# Fitting an antibody to the exposed strands of a nucleoside phosphorylase

An exposed protein strand offers backbone groups to hydrogen-bond with, but little depth in which to bury a side chain. This site on a bacterial pyrimidine/purine nucleoside phosphorylase is mostly strand, and mixes small polar residues with lysine, arginine and glutamate. An antibody Fv must cover it while satisfying those polar groups and charges.

Target sequence: MLFSDGTKKTLGIILPGKYSFGTAEKEHMEILGGVLKTLLPGESEWRAFAEGQAFEVAANSRFECEAEGVCDYCCSYIAE

Starting Fv: VH: QVQLVQSGAEVKKPGSSVKVSCKASGDSFLKRGFSWVRQAPGQGLEWMGGIAPIPGMTNYAPKFQDTVTITADKSTNTVYMEMRSLRSEDTAVYYCASSDTLSVLGSYIDPWGQGTLVTVSS VL: QSALTQPASVSGSPGQSITISCTGTSSDTVSDNYVSWYQQHPGKAPKLMIFDANKRASGVSNRFSGSKSGNTASLTISGLQVEDEADYYCSSEDFRLKIYVFGGGTKLTVL

The two are predicted to dock like this:
Amino acid sequence: MLFSDGTKKTLGIILPGKYSFGTAEKEHMEILGGVLKTLLPGESEWRAFAEGQAFEVAANSRFECEAEGVCDYCCSYIAE
Amino acid sequence: QVQLVQSGAEVKKPGSSVKVSCKASGDSFLKRGFSWVRQAPGQGLEWMGGIAPIPGMTNYAPKFQDTVTITADKSTNTVYMEMRSLRSEDTAVYYCASSDTLSVLGSYIDPWGQGTLVTVSS
Amino acid sequence: QSALTQPASVSGSPGQSITISCTGTSSDTVSDNYVSWYQQHPGKAPKLMIFDANKRASGVSNRFSGSKSGNTASLTISGLQVEDEADYYCSSEDFRLKIYVFGGGTKLTVL
Repeated sequence: MLFSDGTKKTLGIILPGKYSFGTAEKEHMEILGGVLKTLLPGESEWRAFAEGQAFEVAANSRFECEAEGVCDYCCSYIAE
Repeated sequence: QVQLVQSGAEVKKPGSSVKVSCKASGDSFLKRGFSWVRQAPGQGLEWMGGIAPIPGMTNYAPKFQDTVTITADKSTNTVYMEMRSLRSEDTAVYYCASSDTLSVLGSYIDPWGQGTLVTVSS
Repeated sequence: QSALTQPASVSGSPGQSITISCTGTSSDTVSDNYVSWYQQHPGKAPKLMIFDANKRASGVSNRFSGSKSGNTASLTISGLQVEDEADYYCSSEDFRLKIYVFGGGTKLTVL
């Protein structure tokens, strides 16, 4: 979804399972429901993010995540 | 641990199509993404495209976007690659390969199928 | 032309160390943090050796190591053995197109 100020956001759901996502642009990931366990680039520990929590991933990078239940989110794409 | 077994070699005429299958055996077809990679004789590896059977997402390298269709049949744990409008330069070994996440792309591709030779000649 | 550049061939003697380079044509096409390396013997499917630039795949000898510097990833094979003679491919993701890209391959000859 594109907003009038040029910001791009996507709303989505993550079904239970393990995923690996690449980022072309910097991303701000806000968890709207459920829990997403995430391994951020350069970190050795998994962190859990629940409703109302968020994380950022740099452009040209990759993060791993795992959901045990359904997780819904808002992803904002941040241009540099 | 998953094993990928591909369909047998095929000989095709220019202008026809081919559909190569890749059957996953083992414990986790529905937890994996799959890729197709080709290698023309004496040439390097070329990634064609991939599929995550759940949620059913696909992506293709631009060169193949108009001629290749990748599908999955969850009831038979099988991924297919169909290439249309074959030309002699499409003669290659076609590999399927997998990753251990539900994404089309991950950090790597492993394991690989044994390869399927497709020969396109008059 | 491949967006990842590898030497066409390298050679070494048993017991030596050799290094194969993989250089991107731009930083937005190749990330040296997310390079994978594959070994391919004649007539066989490729085998994953290294992923995420420096992590060994399961069952891969510690003679194989990966490293990165700038826009170049490197595969180093120490204690070279005759069975290491094979083709080696680097691979990375194009994050914008969401595709994998392979280097042109390097033939390793063990003399």

All structures and binding effects described here are computed, not measured. Numbering is sequential along each chain. Antibody residues carry VH or VL, and residues without a chain label belong to the target.

Initially, CDR-H3 lies along target G17 to S20, with VH D100 forming a salt bridge to K18. VL Y34 and VL F95 cover the region around S61, and VL E93 pairs with R62. Each step is compared with the template, the best design so far.

## CDR-H3 along the strand

The first step, VH L102G, makes predicted affinity fall sharply. The leucine rests against G17 and Y19 while its backbone hydrogen-bonds to that of K18. With glycine, no reliable binding arrangement emerges. Losing a hydrophobic side chain and loosening the backbone may both contribute. The template stays.

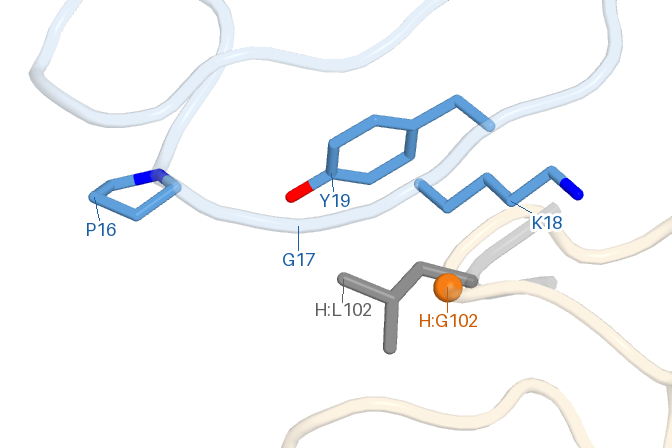
VH L102G beside target P16, G17, K18 and Y19, with the old side chain gray, the new one orange and target residues blue. Each close-up shows one of several predicted models, with close polar atoms joined by dashes; the description keeps to bonds found in a majority of the models.

VH G106A leaves predicted affinity essentially level. Both residues only graze S20 and R62, so the extra methyl group appears to fit without adding anything. The swap is not kept.

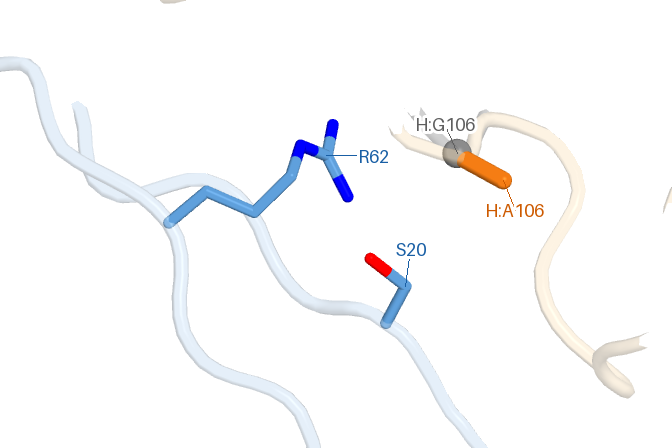
VH G106A near target S20 and R62.

## CDR-L1 and CDR-H3 around R62

With VL N33D, predicted affinity rises, and this design becomes the template. Neither residue makes lasting contact with the target, but the neighbors shift: VL D28 gains a backbone hydrogen bond to N60, and VL S31 settles against N60. Meanwhile, the VH D100 salt bridge to K18, the VL Y34 hydrogen bond to S61 and the VL F95 contact with A24 disappear. The new charge may reposition CDR-L1, though these mixed changes do not fully explain the gain.

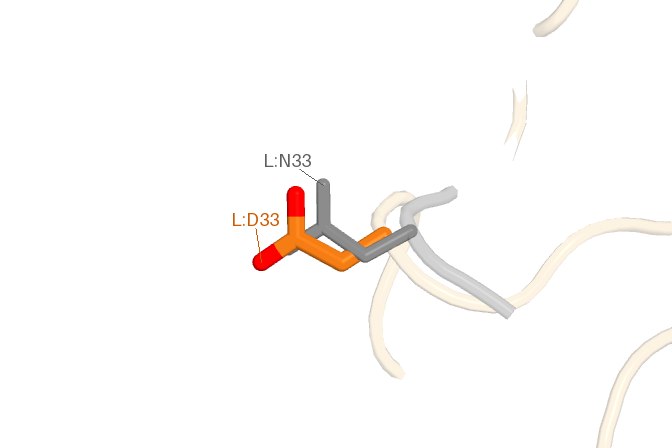
VL N33D, with no target residue close enough to be drawn.

VL Y34F holds predicted affinity steady and is set aside. Phenylalanine still lies against S61 and R62 but loses the hydrogen bond to the R62 backbone, while VH D100 regains K18. The hydroxyl seems dispensable when the ring remains, although the restored salt bridge could mask a cost.

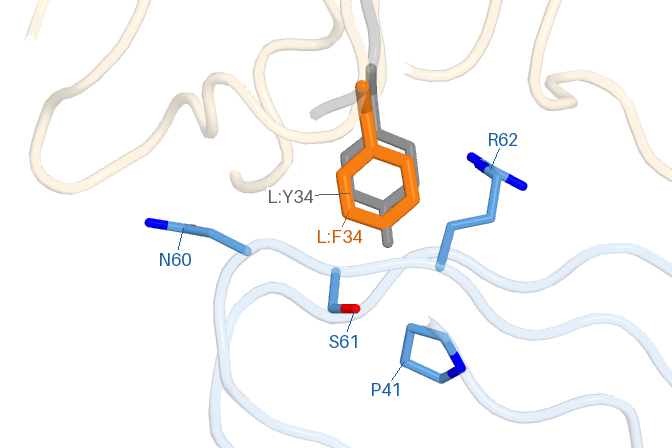
VL Y34F with target P41, N60, S61 and R62.

Combining VH S103Q, VH L105E and VL F95N sends predicted affinity down steeply, and the design is dropped. In the template, VH S103 hydrogen-bonds to the S20 backbone, VH L105 makes a backbone hydrogen bond to R62, and VL F95 covers G22, T23, N60 and S61. The variant has no dependable pose. Crowding at S20 or losing the aromatic cover could be responsible, but the swaps cannot be judged separately.

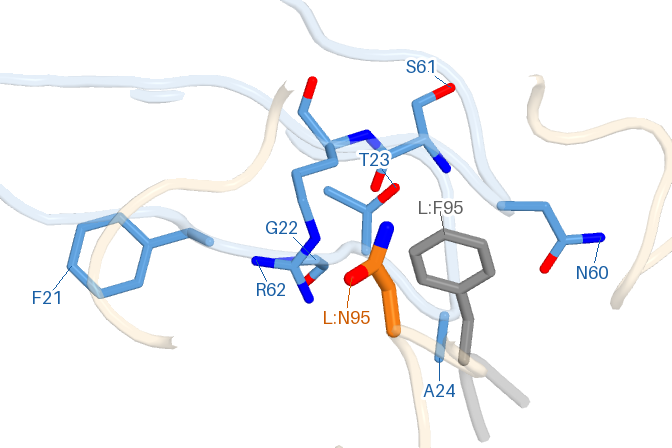
VL F95N, laid onto the earlier design's pose, with target F21 to A24 and N60 to R62.

Next comes VH L102G on the template carrying VL D33, and predicted affinity hardly moves. Glycine gives up the packing against G17 and Y19 but keeps the backbone bond to K18. VL F95 regains A24, while VH L105 loses its bond to R62 and VL S31 loses its packing on N60. The value of the leucine thus seems to depend on the rest of the Fv. It stays in the template.

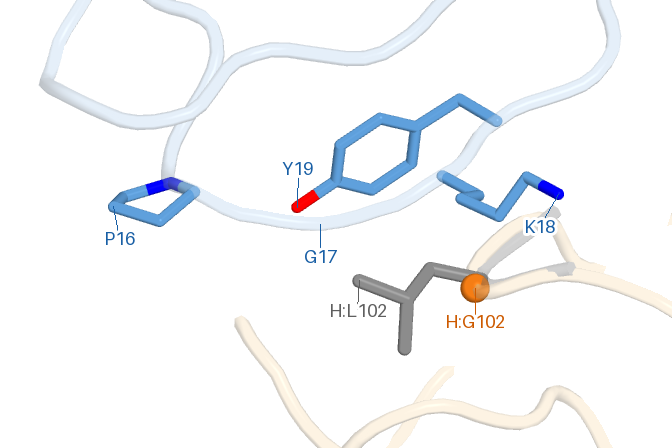
VH L102G beside target P16, G17, K18 and Y19.

Together, VH L30N, VH S99N and VH G106A raise predicted affinity, and all are carried forward. VH positions 30 and 99 make no sustained target contact before or after, and VH A106 still only skims S20 and R62. The VH D100 salt bridge to K18 returns, while VL S31 eases off N60. An indirect effect on loop shape is plausible, but no single swap can take the credit.

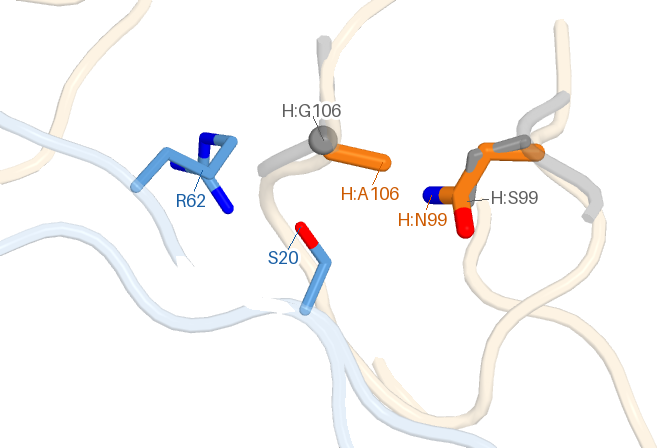
VH G106A and VH S99N, with target S20 and R62.

For VH L102Y, VH S103K and VL S31Y together, predicted affinity falls heavily and the template stands. The old residues supply the backbone pairing with K18, the hydrogen bond to S20 and a faint touch on N60, respectively. No convincing complex is found with their replacements. Larger side chains may crowd CDR-H3 off the strand, and lysine adds positive charge near an already basic site.

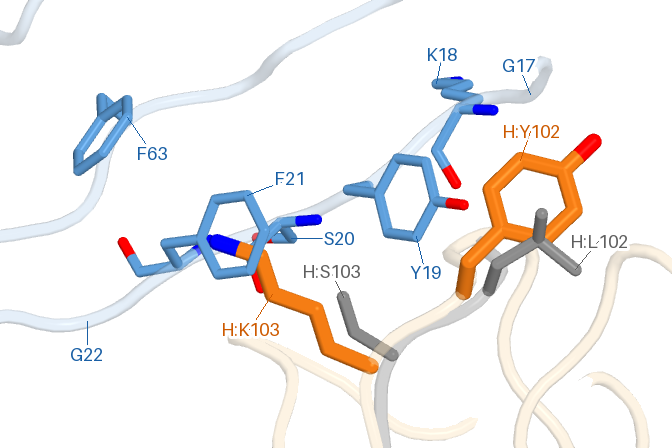
VH L102Y and VH S103K, laid onto the earlier design's pose, with target G17 to G22 and F63.

## The rim and the VL aromatic residues

VH I54Y, in CDR-H2, brings no clear change in predicted affinity and is not adopted. Isoleucine brushes L15, and tyrosine also reaches P16 and Y19. All these contacts are light, probably burying too little surface to matter.

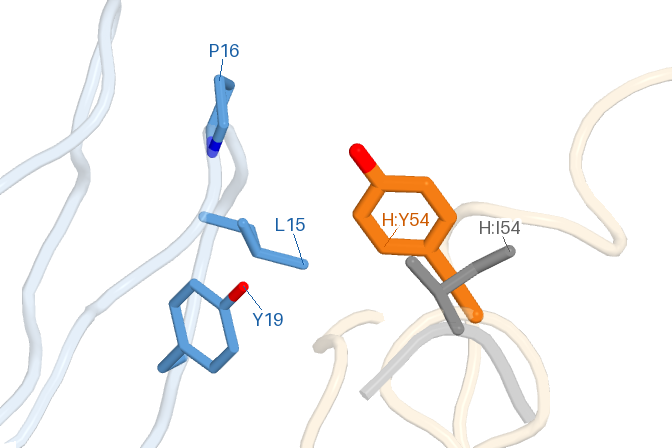
VH I54Y near target L15, P16 and Y19.

VL S31Y alone leaves predicted affinity about where it was, so serine stays. Tyrosine loses the faint touch on N60 and finds no stable partner. Its tolerance here suggests that the VH swaps at 102 and 103 drove the earlier fall, singly or together.

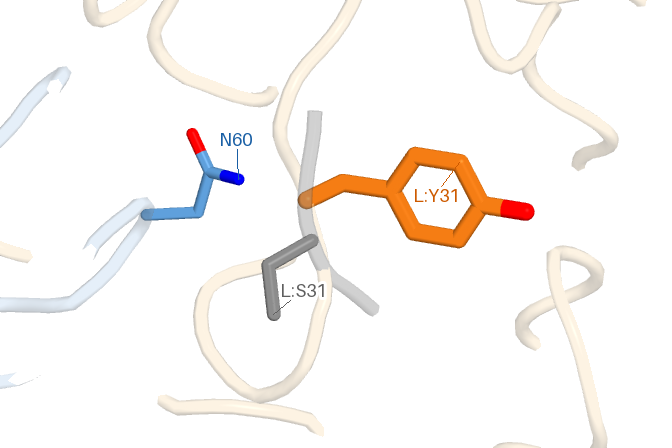
VL S31Y near target N60.

Under VH I54L, VL Y34A and VL F95I, predicted affinity falls a long way, and the set is discarded. VH L54 loses the light touch on L15. VL A34 still meets R62 but loses S61 and the bond to the R62 backbone, while VL I95 covers G22 to A24 and N60 but also loses S61. A new hydrogen bond from VL K55 to the E43 backbone does not compensate. Removing both rings around S61 is a likely cause, though this step does not isolate it.

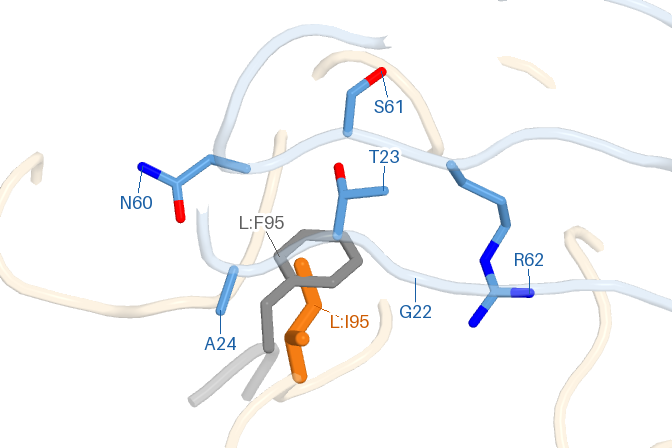
VL F95I with target G22 to A24 and N60 to R62.

VH S107E, VL S31H and VL R96L jointly lower predicted affinity and are left behind. VL H31 and VL L96 turn glancing contacts into packing against N60 and A24, respectively. VH S107 only skirts S20, R62 and E64, whereas glutamate presses against E64. Repulsion between the carboxylates may outweigh the added packing, although no swap is tested alone here.

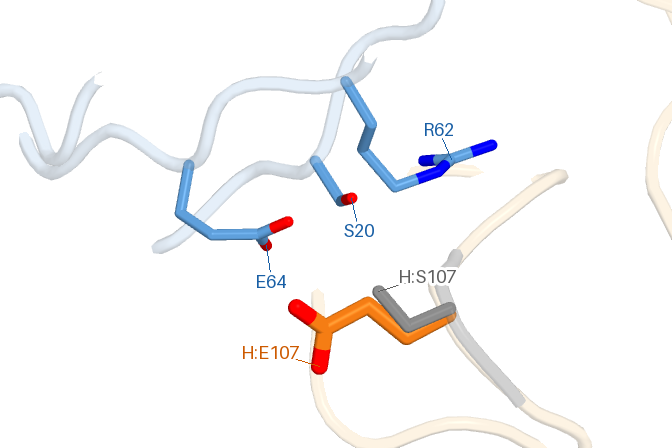
VH S107E with target S20, R62 and E64.

VL D28N keeps predicted affinity roughly constant, and the template is unchanged. The backbone hydrogen bond to N60 fades to a slight touch, and VH D100 loses its salt bridge to K18. Neither interaction appears essential in this setting.

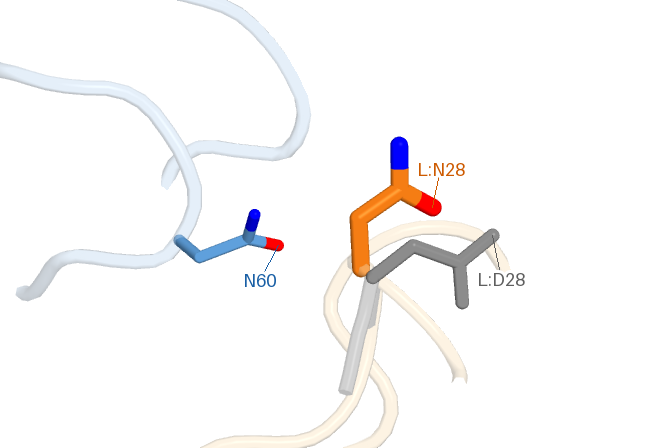
VL D28N near target N60.

With VL Y34I, predicted affinity falls, so tyrosine remains. Isoleucine still contacts S61 and R62 but cannot bond to the R62 backbone. Phenylalanine also lacks that bond and is tolerated on an earlier template, which suggests that a flat ring fits this surface better than a branched side chain.

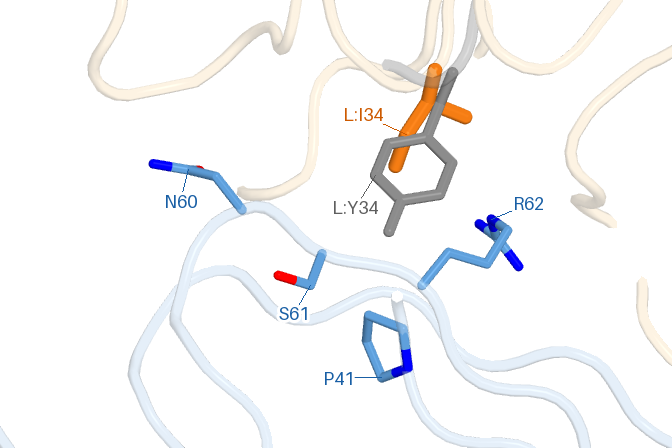
VL Y34I with target P41, N60, S61 and R62.

VL T29S makes little difference to predicted affinity and is not retained. Both residues sit at the fringe of N60, where the threonine methyl seems to contribute little.

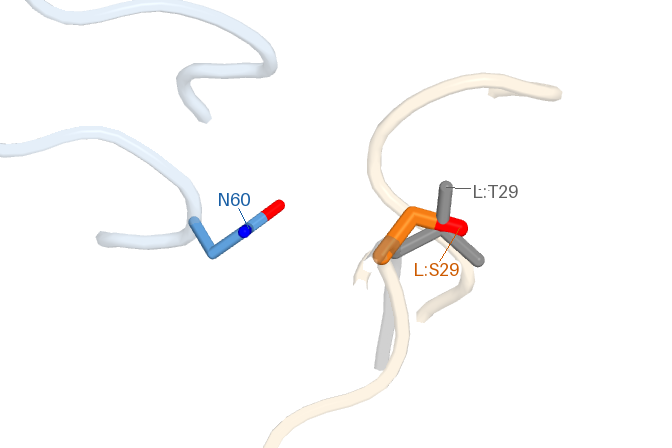
VL T29S near target N60.

## CDR-H3 beside S20 and R62

Predicted affinity after VH A106S is much the same, and alanine stays. Serine keeps the same marginal contact with S20 and R62, while VL S31 packs against N60 again. Glycine, alanine and serine all appear acceptable at this position.

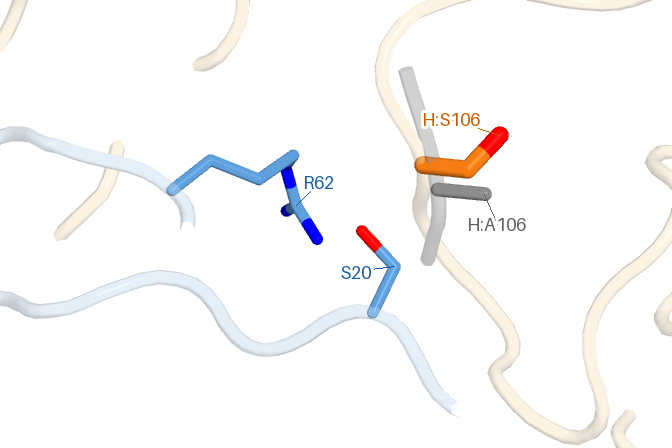
VH A106S near target S20 and R62.

VH L105I likewise yields no appreciable shift in predicted affinity and is not taken up. Isoleucine preserves the backbone hydrogen bond to R62 and adds packing against it, but the VH D100 salt bridge to K18 is lost. The changes may offset each other, or both may be minor.

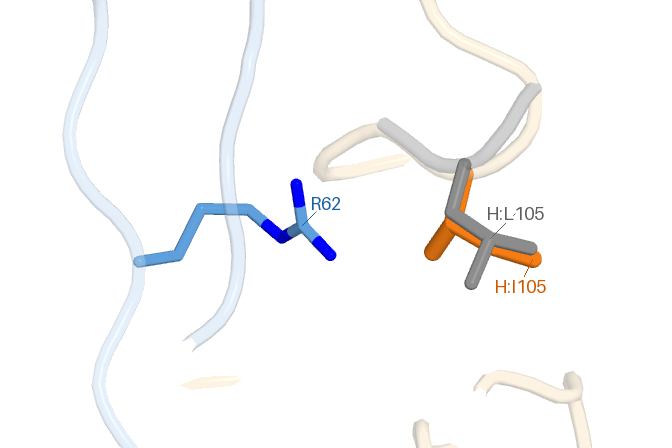
VH L105I beside target R62.

## What this target wants

The best design carries VH L30N, VH S99N, VH G106A and VL N33D. Its predicted affinity is far above that of the start, and its interface is modelled with confidence.

Final Fv: VH: QVQLVQSGAEVKKPGSSVKVSCKASGDSFNKRGFSWVRQAPGQGLEWMGGIAPIPGMTNYAPKFQDTVTITADKSTNTVYMEMRSLRSEDTAVYYCASNDTLSVLASYIDPWGQGTLVTVSS VL: QSALTQPASVSGSPGQSITISCTGTSSDTVSDDYVSWYQQHPGKAPKLMIFDANKRASGVSNRFSGSKSGNTASLTISGLQVEDEADYYCSSEDFRLKIYVFGGGTKLTVL

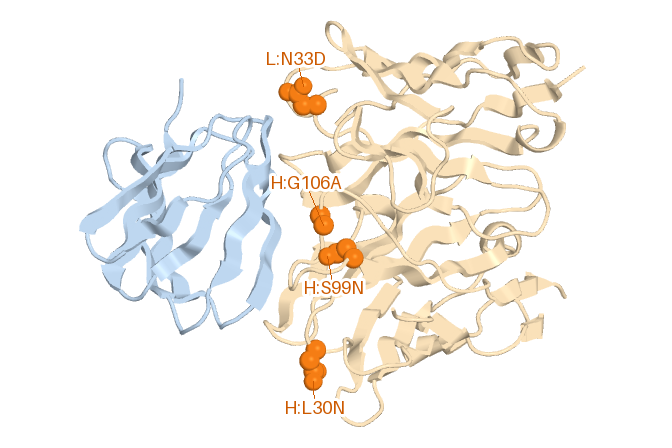
The whole final complex, with the target pale blue, the Fv pale orange and side chains that differ from the start as orange spheres.

The predictions favor a CDR-H3 that follows the target strand, with VH T101 against K18 and Y19, VH L102 paired with the K18 backbone, and a small hydrogen-bonding VH S103 at S20. Leucine is the safer choice at VH 102, since glycine is tolerated in only one of the backgrounds tried.

Around R62, they favor an aromatic ring at VL 34, the backbone bond from VH 105, and retaining VL F95 over G22 to A24, N60 and S61. Acidic VL E93 and VH D100 complement R62 and K18, although the K18 salt bridge comes and goes without tracking predicted affinity.

The predictions argue against isoleucine at VL 34 and, less certainly because the swaps come in groups, against enlarging VH 102 and 103 together, removing both VL rings, or placing an acid beside E64. Single swaps at the rim change little. The predicted gains come from positions with little or no target contact, VL D33 and the combined VH N30, N99 and A106, which may help position the loops that do touch it.